# Engineering a nanobody against a DUF1772 protein

The target was a DUF1772-domain-containing protein from the fungal family Mortierellaceae, possibly a single domain of it. Its site was a largely helical surface rich in charged and polar side chains.

Target sequence: MVGKSLTVASIGLFAGVALSYNSIIMPSLRKISSQNALPVWAHSYNVGKKFQVGFILTSLVTGVSVYSRTENPYYLAGSLIMTSIIPYTLAFIMPVNNTLLSILDGKKSDSNIERLLTKWDQLHFGRTLMGVAAFGLVLFGELS

Starting nanobody (VHH): EVQLVESGGGLVQAGGSLRLSCVASGITVRTAELAWYRQPPGNERDWVATIAGGFTGYADSVKGRFTVSRDNAKNTLYLQMNSLEPEDTATYYCWDEKNDIWGQGTLVTVSS

The two are predicted to dock like this:
Amino acid sequence: MVGKSLTVASIGLFAGVALSYNSIIMPSLRKISSQNALPVWAHSYNVGKKFQVGFILTSLVTGVSVYSRTENPYYLAGSLIMTSIIPYTLAFIMPVNNTLLSILDGKKSDSNIERLLTKWDQLHFGRTLMGVAAFGLVLFGELS
Amino acid sequence: EVQLVESGGGLVQAGGSLRLSCVASGITVRTAELAWYRQPPGNERDWVATIAGGFTGYADSVKGRFTVSRDNAKNTLYLQMNSLEPEDTATYYCWDEKNDIWGQGTLVTVSS
Repeated sequence: MVGKSLTVASIGLFAGVALSYNSIIMPSLRKISSQNALPVWAHSYNVGKKFQVGFILTSLVTGVSVYSRTENPYYLAGSLIMTSIIPYTLAFIMPVNNTLLSILDGKKSDSNIERLLTKWDQLHFGRTLMGVAAFGLVLFGELS
Repeated sequence: EVQLVESGGGLVQAGGSLRLSCVASGITVRTAELAWYRQPPGNERDWVATIAGGFTGYADSVKGRFTVSRDNAKNTLYLQMNSLEPEDTATYYCWDEKNDIWGQGTLVTVSS
């Protein structure tokens, strides 16, 4: 009971937070200047990553535990998708994060902020799709 | 070596349309991250549009009016510019992000 609930809840919360960036936060930042949007993005990134890492780790631990007890493959599949978010982030999103943070620190020119935030939003949508797919899998596994 | 050559610029009246081309050599346009920038007279270069894999991105100032595309067979990047305004007057450049290579630019002048 508790392990299934934690798996579904952590994945659902991850997917919800991830989707809010694509649907609410990033579009809202486009309504202000790039120079003002960057520090807001950086703050939301620093806070948001703590929650999202926690949800990924919780879903891995609890989802594998549920799979080991029940042999329900949907919990394993959901946990594997959630875990795959880490290498995706390191390979594709972290370079963009590092460049944006370097601009904020004054280490690089700010002429590319709008482009890089747009690229970030698009790459992040990949994580949103992973979260939504994992959420659907564990919901299906719970209902079957 | 990577080379990018823009063409298609010219004089056009406000409300008109123009299509810019950027012919690439030394890279494969299908897999490259390519962008259009523009430099208005007396101003810095501004990002216009990007195409990377199956994704496109646009600056808010051109969204809905400009479309970036590519022809993989001709190894060419395009920028379709519709509903042109005098504020779109600039030299337009294509850019390859990976190699940090710019084309020579093509001038677009939009008259009122």

No experimental measurements were used, and all structures and binding effects are computational predictions. Residues are numbered sequentially along each chain, not by an antibody scheme.

In the starting complex, the binder's Glu33 formed a salt bridge with target Lys119, and its Glu97 paired with both Arg115 and Lys119. Binder Trp47 lay against target Glu114, Arg115 and Thr118, and binder Trp95 against Arg115. The binder's Tyr37 hydrogen-bonded to Asn112 and Arg115, while its Tyr58 and Asp60 engaged Arg30. Each step made changes to the template, the best binder design up to that point.

## CDR1 and CDR2 around target Lys119

The first variant, G54F, was predicted to be a better binder than the starting design, and it became the template. Neither glycine nor phenylalanine at this CDR2 position touched the target steadily, and binder Tyr37 lost its packing against Arg115, so the contacts did not explain the gain. Replacing a flexible glycine may have restrained the loop.

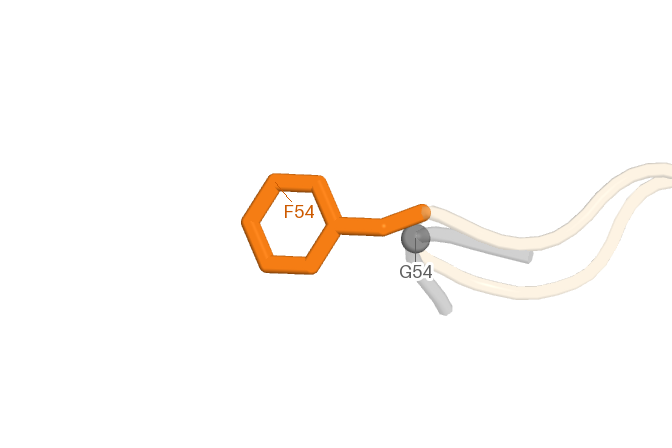
G54F is shown with the old residue in gray and the new in orange, with no target residue (blue in the close-ups) near enough to be drawn. Each close-up shows one of several predicted models, with close polar atoms joined by dashes; the text goes by what most predictions agree on, which may be fewer bonds.

For E33D, in CDR1, the prediction was far weaker binding. Glu33 had formed a salt bridge with target Lys119, whereas the aspartate variant could not be placed reliably on the target. Aspartate keeps the charge but is one methylene shorter, which suggested that reach mattered here.

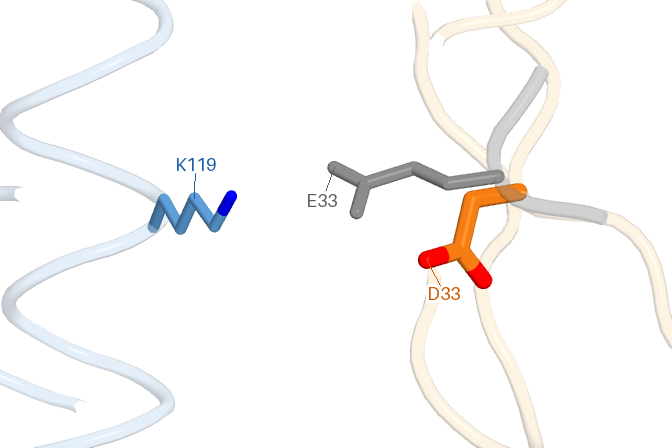
E33D is shown beside target Lys119.

With F55W, the binder was expected to grip the target better, and this change was carried forward. Phe55 in CDR2 had only grazed target Gln122, but Trp55 rested against both Gln122 and Lys119. Binder Glu33 also gained packing against Lys119, although binder Thr56 lost a backbone hydrogen bond to Gln122. The larger indole probably covered the aliphatic stems of these polar side chains more fully.

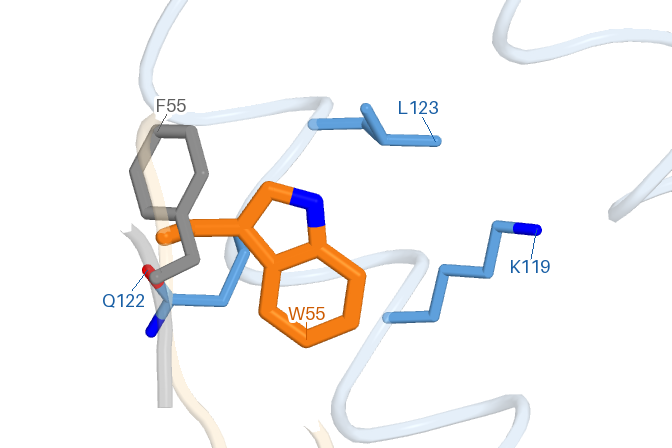
F55W is shown with target Lys119, Gln122 and Leu123.

## The CDR2 face against the helix

The T50Q+A52F variant was predicted to be about as good a binder as the template, which was retained. Thr50 had scarcely met target Arg115, and Ala52 had no steady partner. Gln50 now pressed against Arg115, and Phe52 against Lys119, Gln122 and Leu123. Elsewhere in the binder, Trp55 reached target Phe125, Thr56 recovered its hydrogen bond and Glu97 paired with Arg115. However, Glu33 and Trp55 both lost their packing against Lys119, which may have offset these additions.

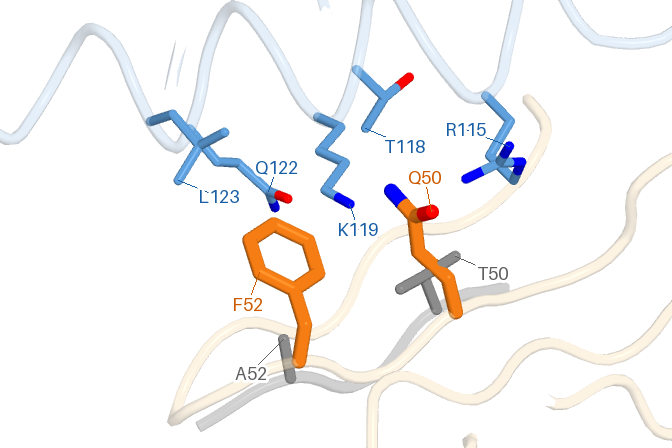
T50Q+A52F is shown with target Arg115, Thr118, Lys119, Gln122 and Leu123.

For T50Q alone, the computed result was weaker binding. Gln50 merely brushed target Arg115, Thr118, Lys119 and Gln122. Binder Thr56 regained its hydrogen bond, and binder Glu97 formed salt bridges with Arg115 and Lys119, but Glu33 and Trp55 again lost their packing against that lysine. The longer side chain seemed to disturb this cluster without securing a firm contact of its own.

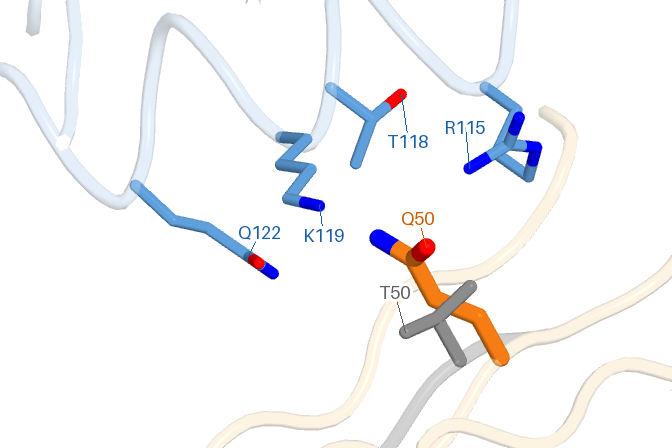
T50Q is shown with target Arg115, Thr118, Lys119 and Gln122.

With A52F alone, the modelled grip was worse than the template's. Unlike alanine, Phe52 lay against target Lys119, so the contacts offered no clear reason for the decline. Two individually unfavorable changes had thus been neutral together, showing that their effects were not additive.

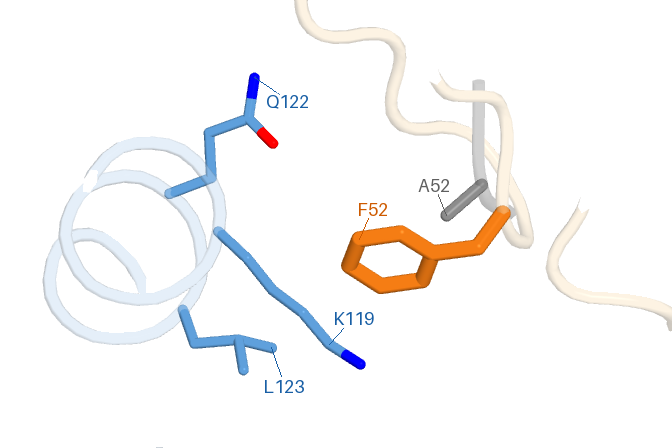
A52F is shown with target Lys119, Gln122 and Leu123.

The W55Y variant was predicted to bind about as well as the template, and tryptophan stayed. Tyr55 preserved the packing against target Lys119 and Gln122, while binder Phe54 gained contact with Leu123. Tyrosine and tryptophan both extend further than phenylalanine and carry a polar group, and either feature might suit this partly polar surface.

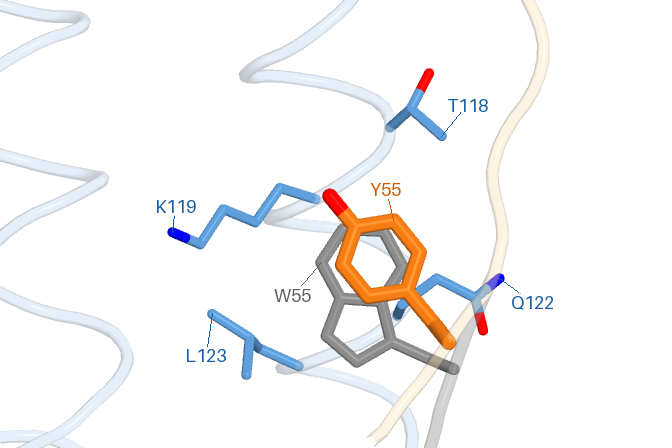
W55Y is shown with target Thr118, Lys119, Gln122 and Leu123.

## CDR3 and the CDR2 turn

For G57A+E97D, the prediction was poorer binding. Position 57 in CDR2 made only glancing contact with target Thr118 as either glycine or alanine. Glu97 in CDR3 only skimmed Arg115 and Lys119 in the current template, whereas Asp97 formed a salt bridge with Lys119. A new ion pair therefore did not guarantee improvement, and this step could not assign the loss to either change.

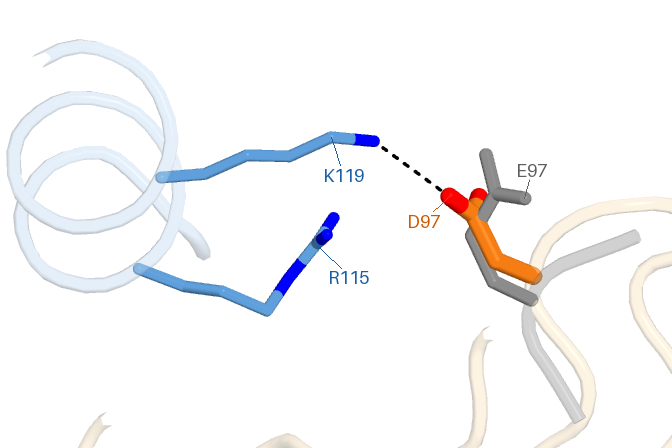
E97D is shown with target Arg115 and Lys119.

With F54Y+W55Y, the binder was expected to hold the target less well. Tyr54 met target Leu123, where Phe54 had lacked a steady contact, and Tyr55 kept tryptophan's partners, Lys119 and Gln122. Because W55Y alone had been neutral, the added hydroxyl at position 54 was the likely liability, at least beside Tyr55. The contacts did not reveal why.

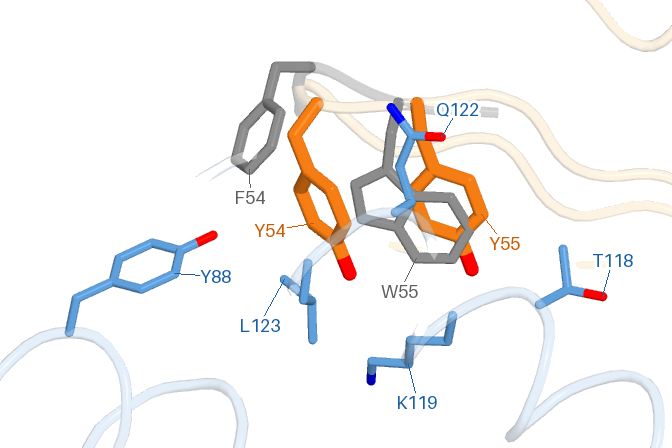
F54Y+W55Y is shown with target Tyr88, Thr118, Lys119, Gln122 and Leu123.

## Position 33 in CDR1

The E33K variant was predicted to be a far worse binder than the template. Glu33 had both lain along target Lys119 and paired with its charge, and after the change no dependable binding arrangement emerged. A lysine facing Lys119, with target Arg115 nearby, probably turned attraction into repulsion.

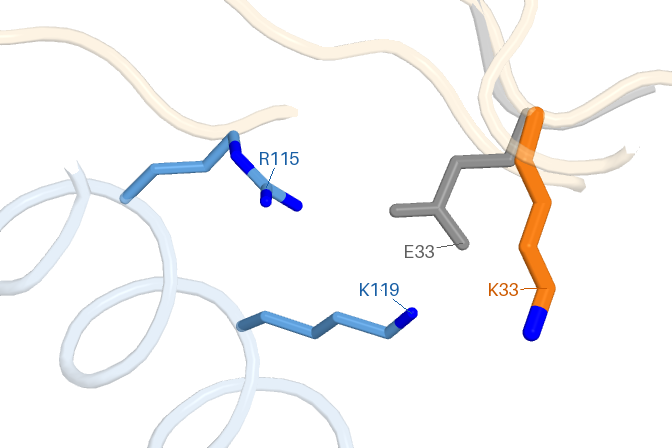
E33K is laid onto the template's pose, beside target Arg115 and Lys119.

For E33W, computed binding was also far weaker, and the nanobody's position on the target was uncertain. Tryptophan can lie along a lysine side chain, but it is bulky and cannot replace the salt bridge to Lys119. Together, the aspartate, lysine and tryptophan variants suggested that this position needed both the charge and the length of glutamate.

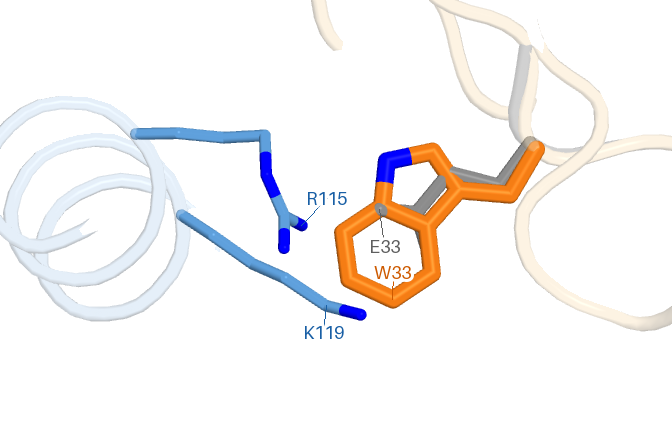
E33W is laid onto the template's pose, beside target Arg115 and Lys119.

## The flanks of CDR2, with CDR3

With A52F+E97D, the predicted grip weakened. Phe52, like the alanine it replaced, found no steady partner, and Asp97 kept only a faint contact with target Arg115. Binder Thr56 regained its hydrogen bond to Gln122, but binder Glu33 lost its packing against Lys119, and framework Glu44 approached the like-charged target Asp110. Either shift might have contributed. Since A52F had been unfavorable alone, the role of E97D remained unresolved.

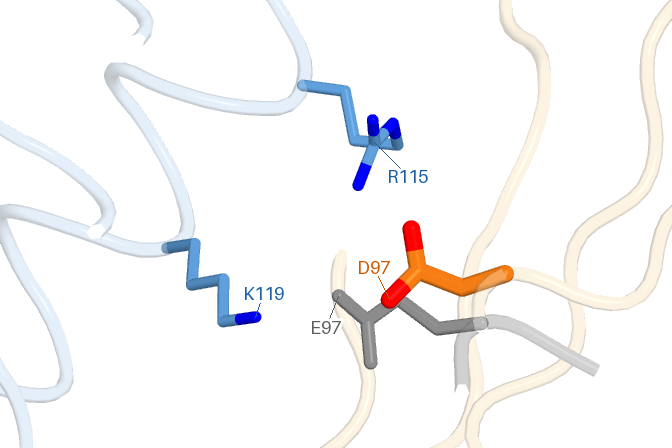
E97D is shown near target Arg115 and Lys119.

The G57E variant was modelled as a far worse binder than the template. Gly57 had lightly touched target Thr118, and the glutamate variant yielded no trustworthy complex. Although target Arg30 and Lys119 offered positive charges nearby, there may have been too little room for a long, charged side chain.

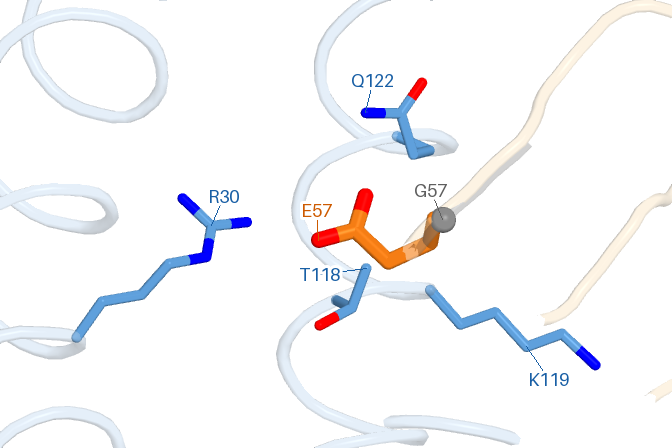
G57E is laid onto the template's pose, with target Arg30, Thr118, Lys119 and Gln122.

## The CDR2 turn and its neighbors

For W55Q, the prediction was weaker binding. Where tryptophan had covered target Lys119 and Gln122, glutamine only brushed Gln122. Binder Glu33 also lost its packing against Lys119, and the return of the Thr56 hydrogen bond did not compensate. A flexible polar side chain apparently could not substitute for a broad ring.

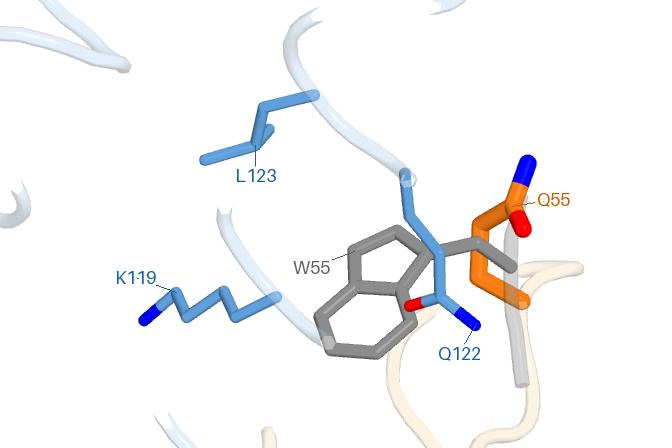
W55Q is shown with target Lys119, Gln122 and Leu123.

With W55L, the binder was likewise expected to grip less well. Leu55 made no lasting contact with the target, although binder Thr56 again bonded to Gln122. Hydrophobicity alone seemed insufficient, probably because leucine lacks the reach and flat face of tryptophan or tyrosine.

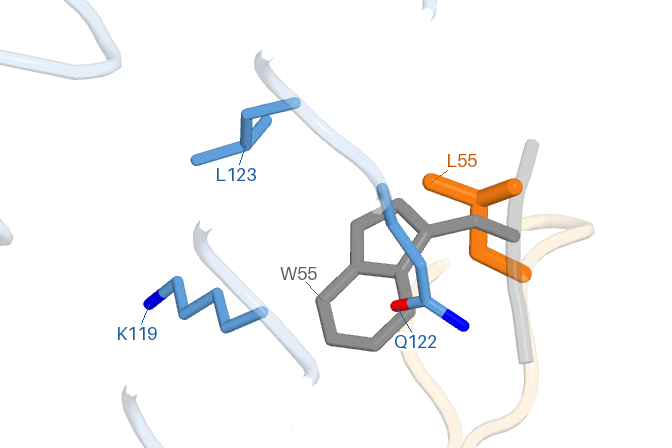
W55L is shown with target Lys119, Gln122 and Leu123.

The G53P+G57A variant was predicted to be a better binder than the template, and both changes were kept. Position 53 had no steady target contact before or after, and Ala57 grazed Thr118 as glycine had. Binder Glu97 gained a salt bridge with target Lys119. Replacing two glycines may have stiffened CDR2 in a shape suited to binding, but neither change was tested alone.

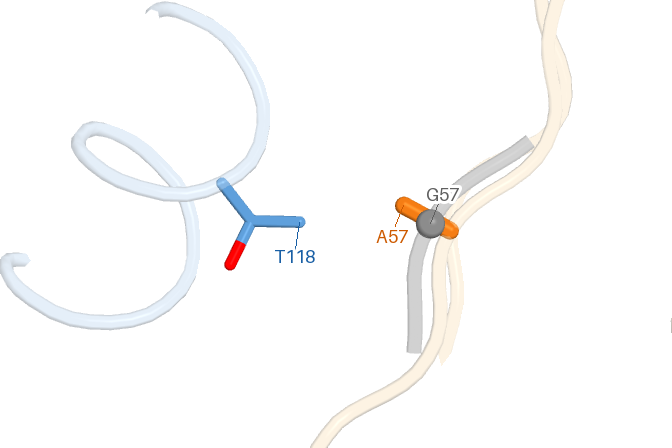
G57A is shown beside target Thr118.

## The whole interface

The best design carried G53P+G54F+F55W+G57A. It was predicted to bind far better than the starting nanobody, and its interface was modelled with confidence.

Final sequence: EVQLVESGGGLVQAGGSLRLSCVASGITVRTAELAWYRQPPGNERDWVATIAPFWTAYADSVKGRFTVSRDNAKNTLYLQMNSLEPEDTATYYCWDEKNDIWGQGTLVTVSS

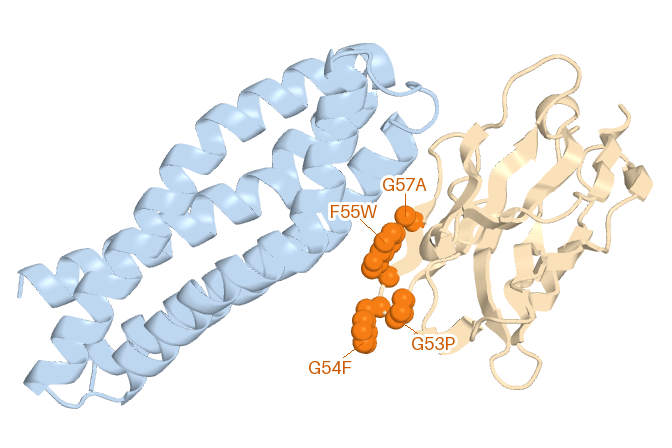
The final complex is shown with the target in pale blue, the binder in pale orange and the side chains that differ from the start as orange spheres.

The predictions favored a binder that held target Lys119 by both charge and packing. This called for glutamate at binder position 33 and an extended aromatic side chain at 55, either tryptophan or tyrosine, lying across Lys119 and Gln122. Binder Glu97 supplied another salt bridge to the lysine. The rest of the interface was never varied: the binder's Tyr37, Trp47 and Trp95 gathered around target Arg115, and its Tyr58 and Asp60 held Arg30.

Within CDR2, the predictions also favored phenylalanine at 54, and proline at 53 together with a small alanine at 57, although these residues made little or no target contact. They argued most strongly against shortening, reversing or removing the charged side chain at 33, and against glutamate at 57. Glutamine or leucine at 55, T50Q or A52F alone, tyrosines at both 54 and 55, and both combinations containing E97D were also disfavored. Extra contacts brought no predicted gain when they came at the expense of packing around target Lys119.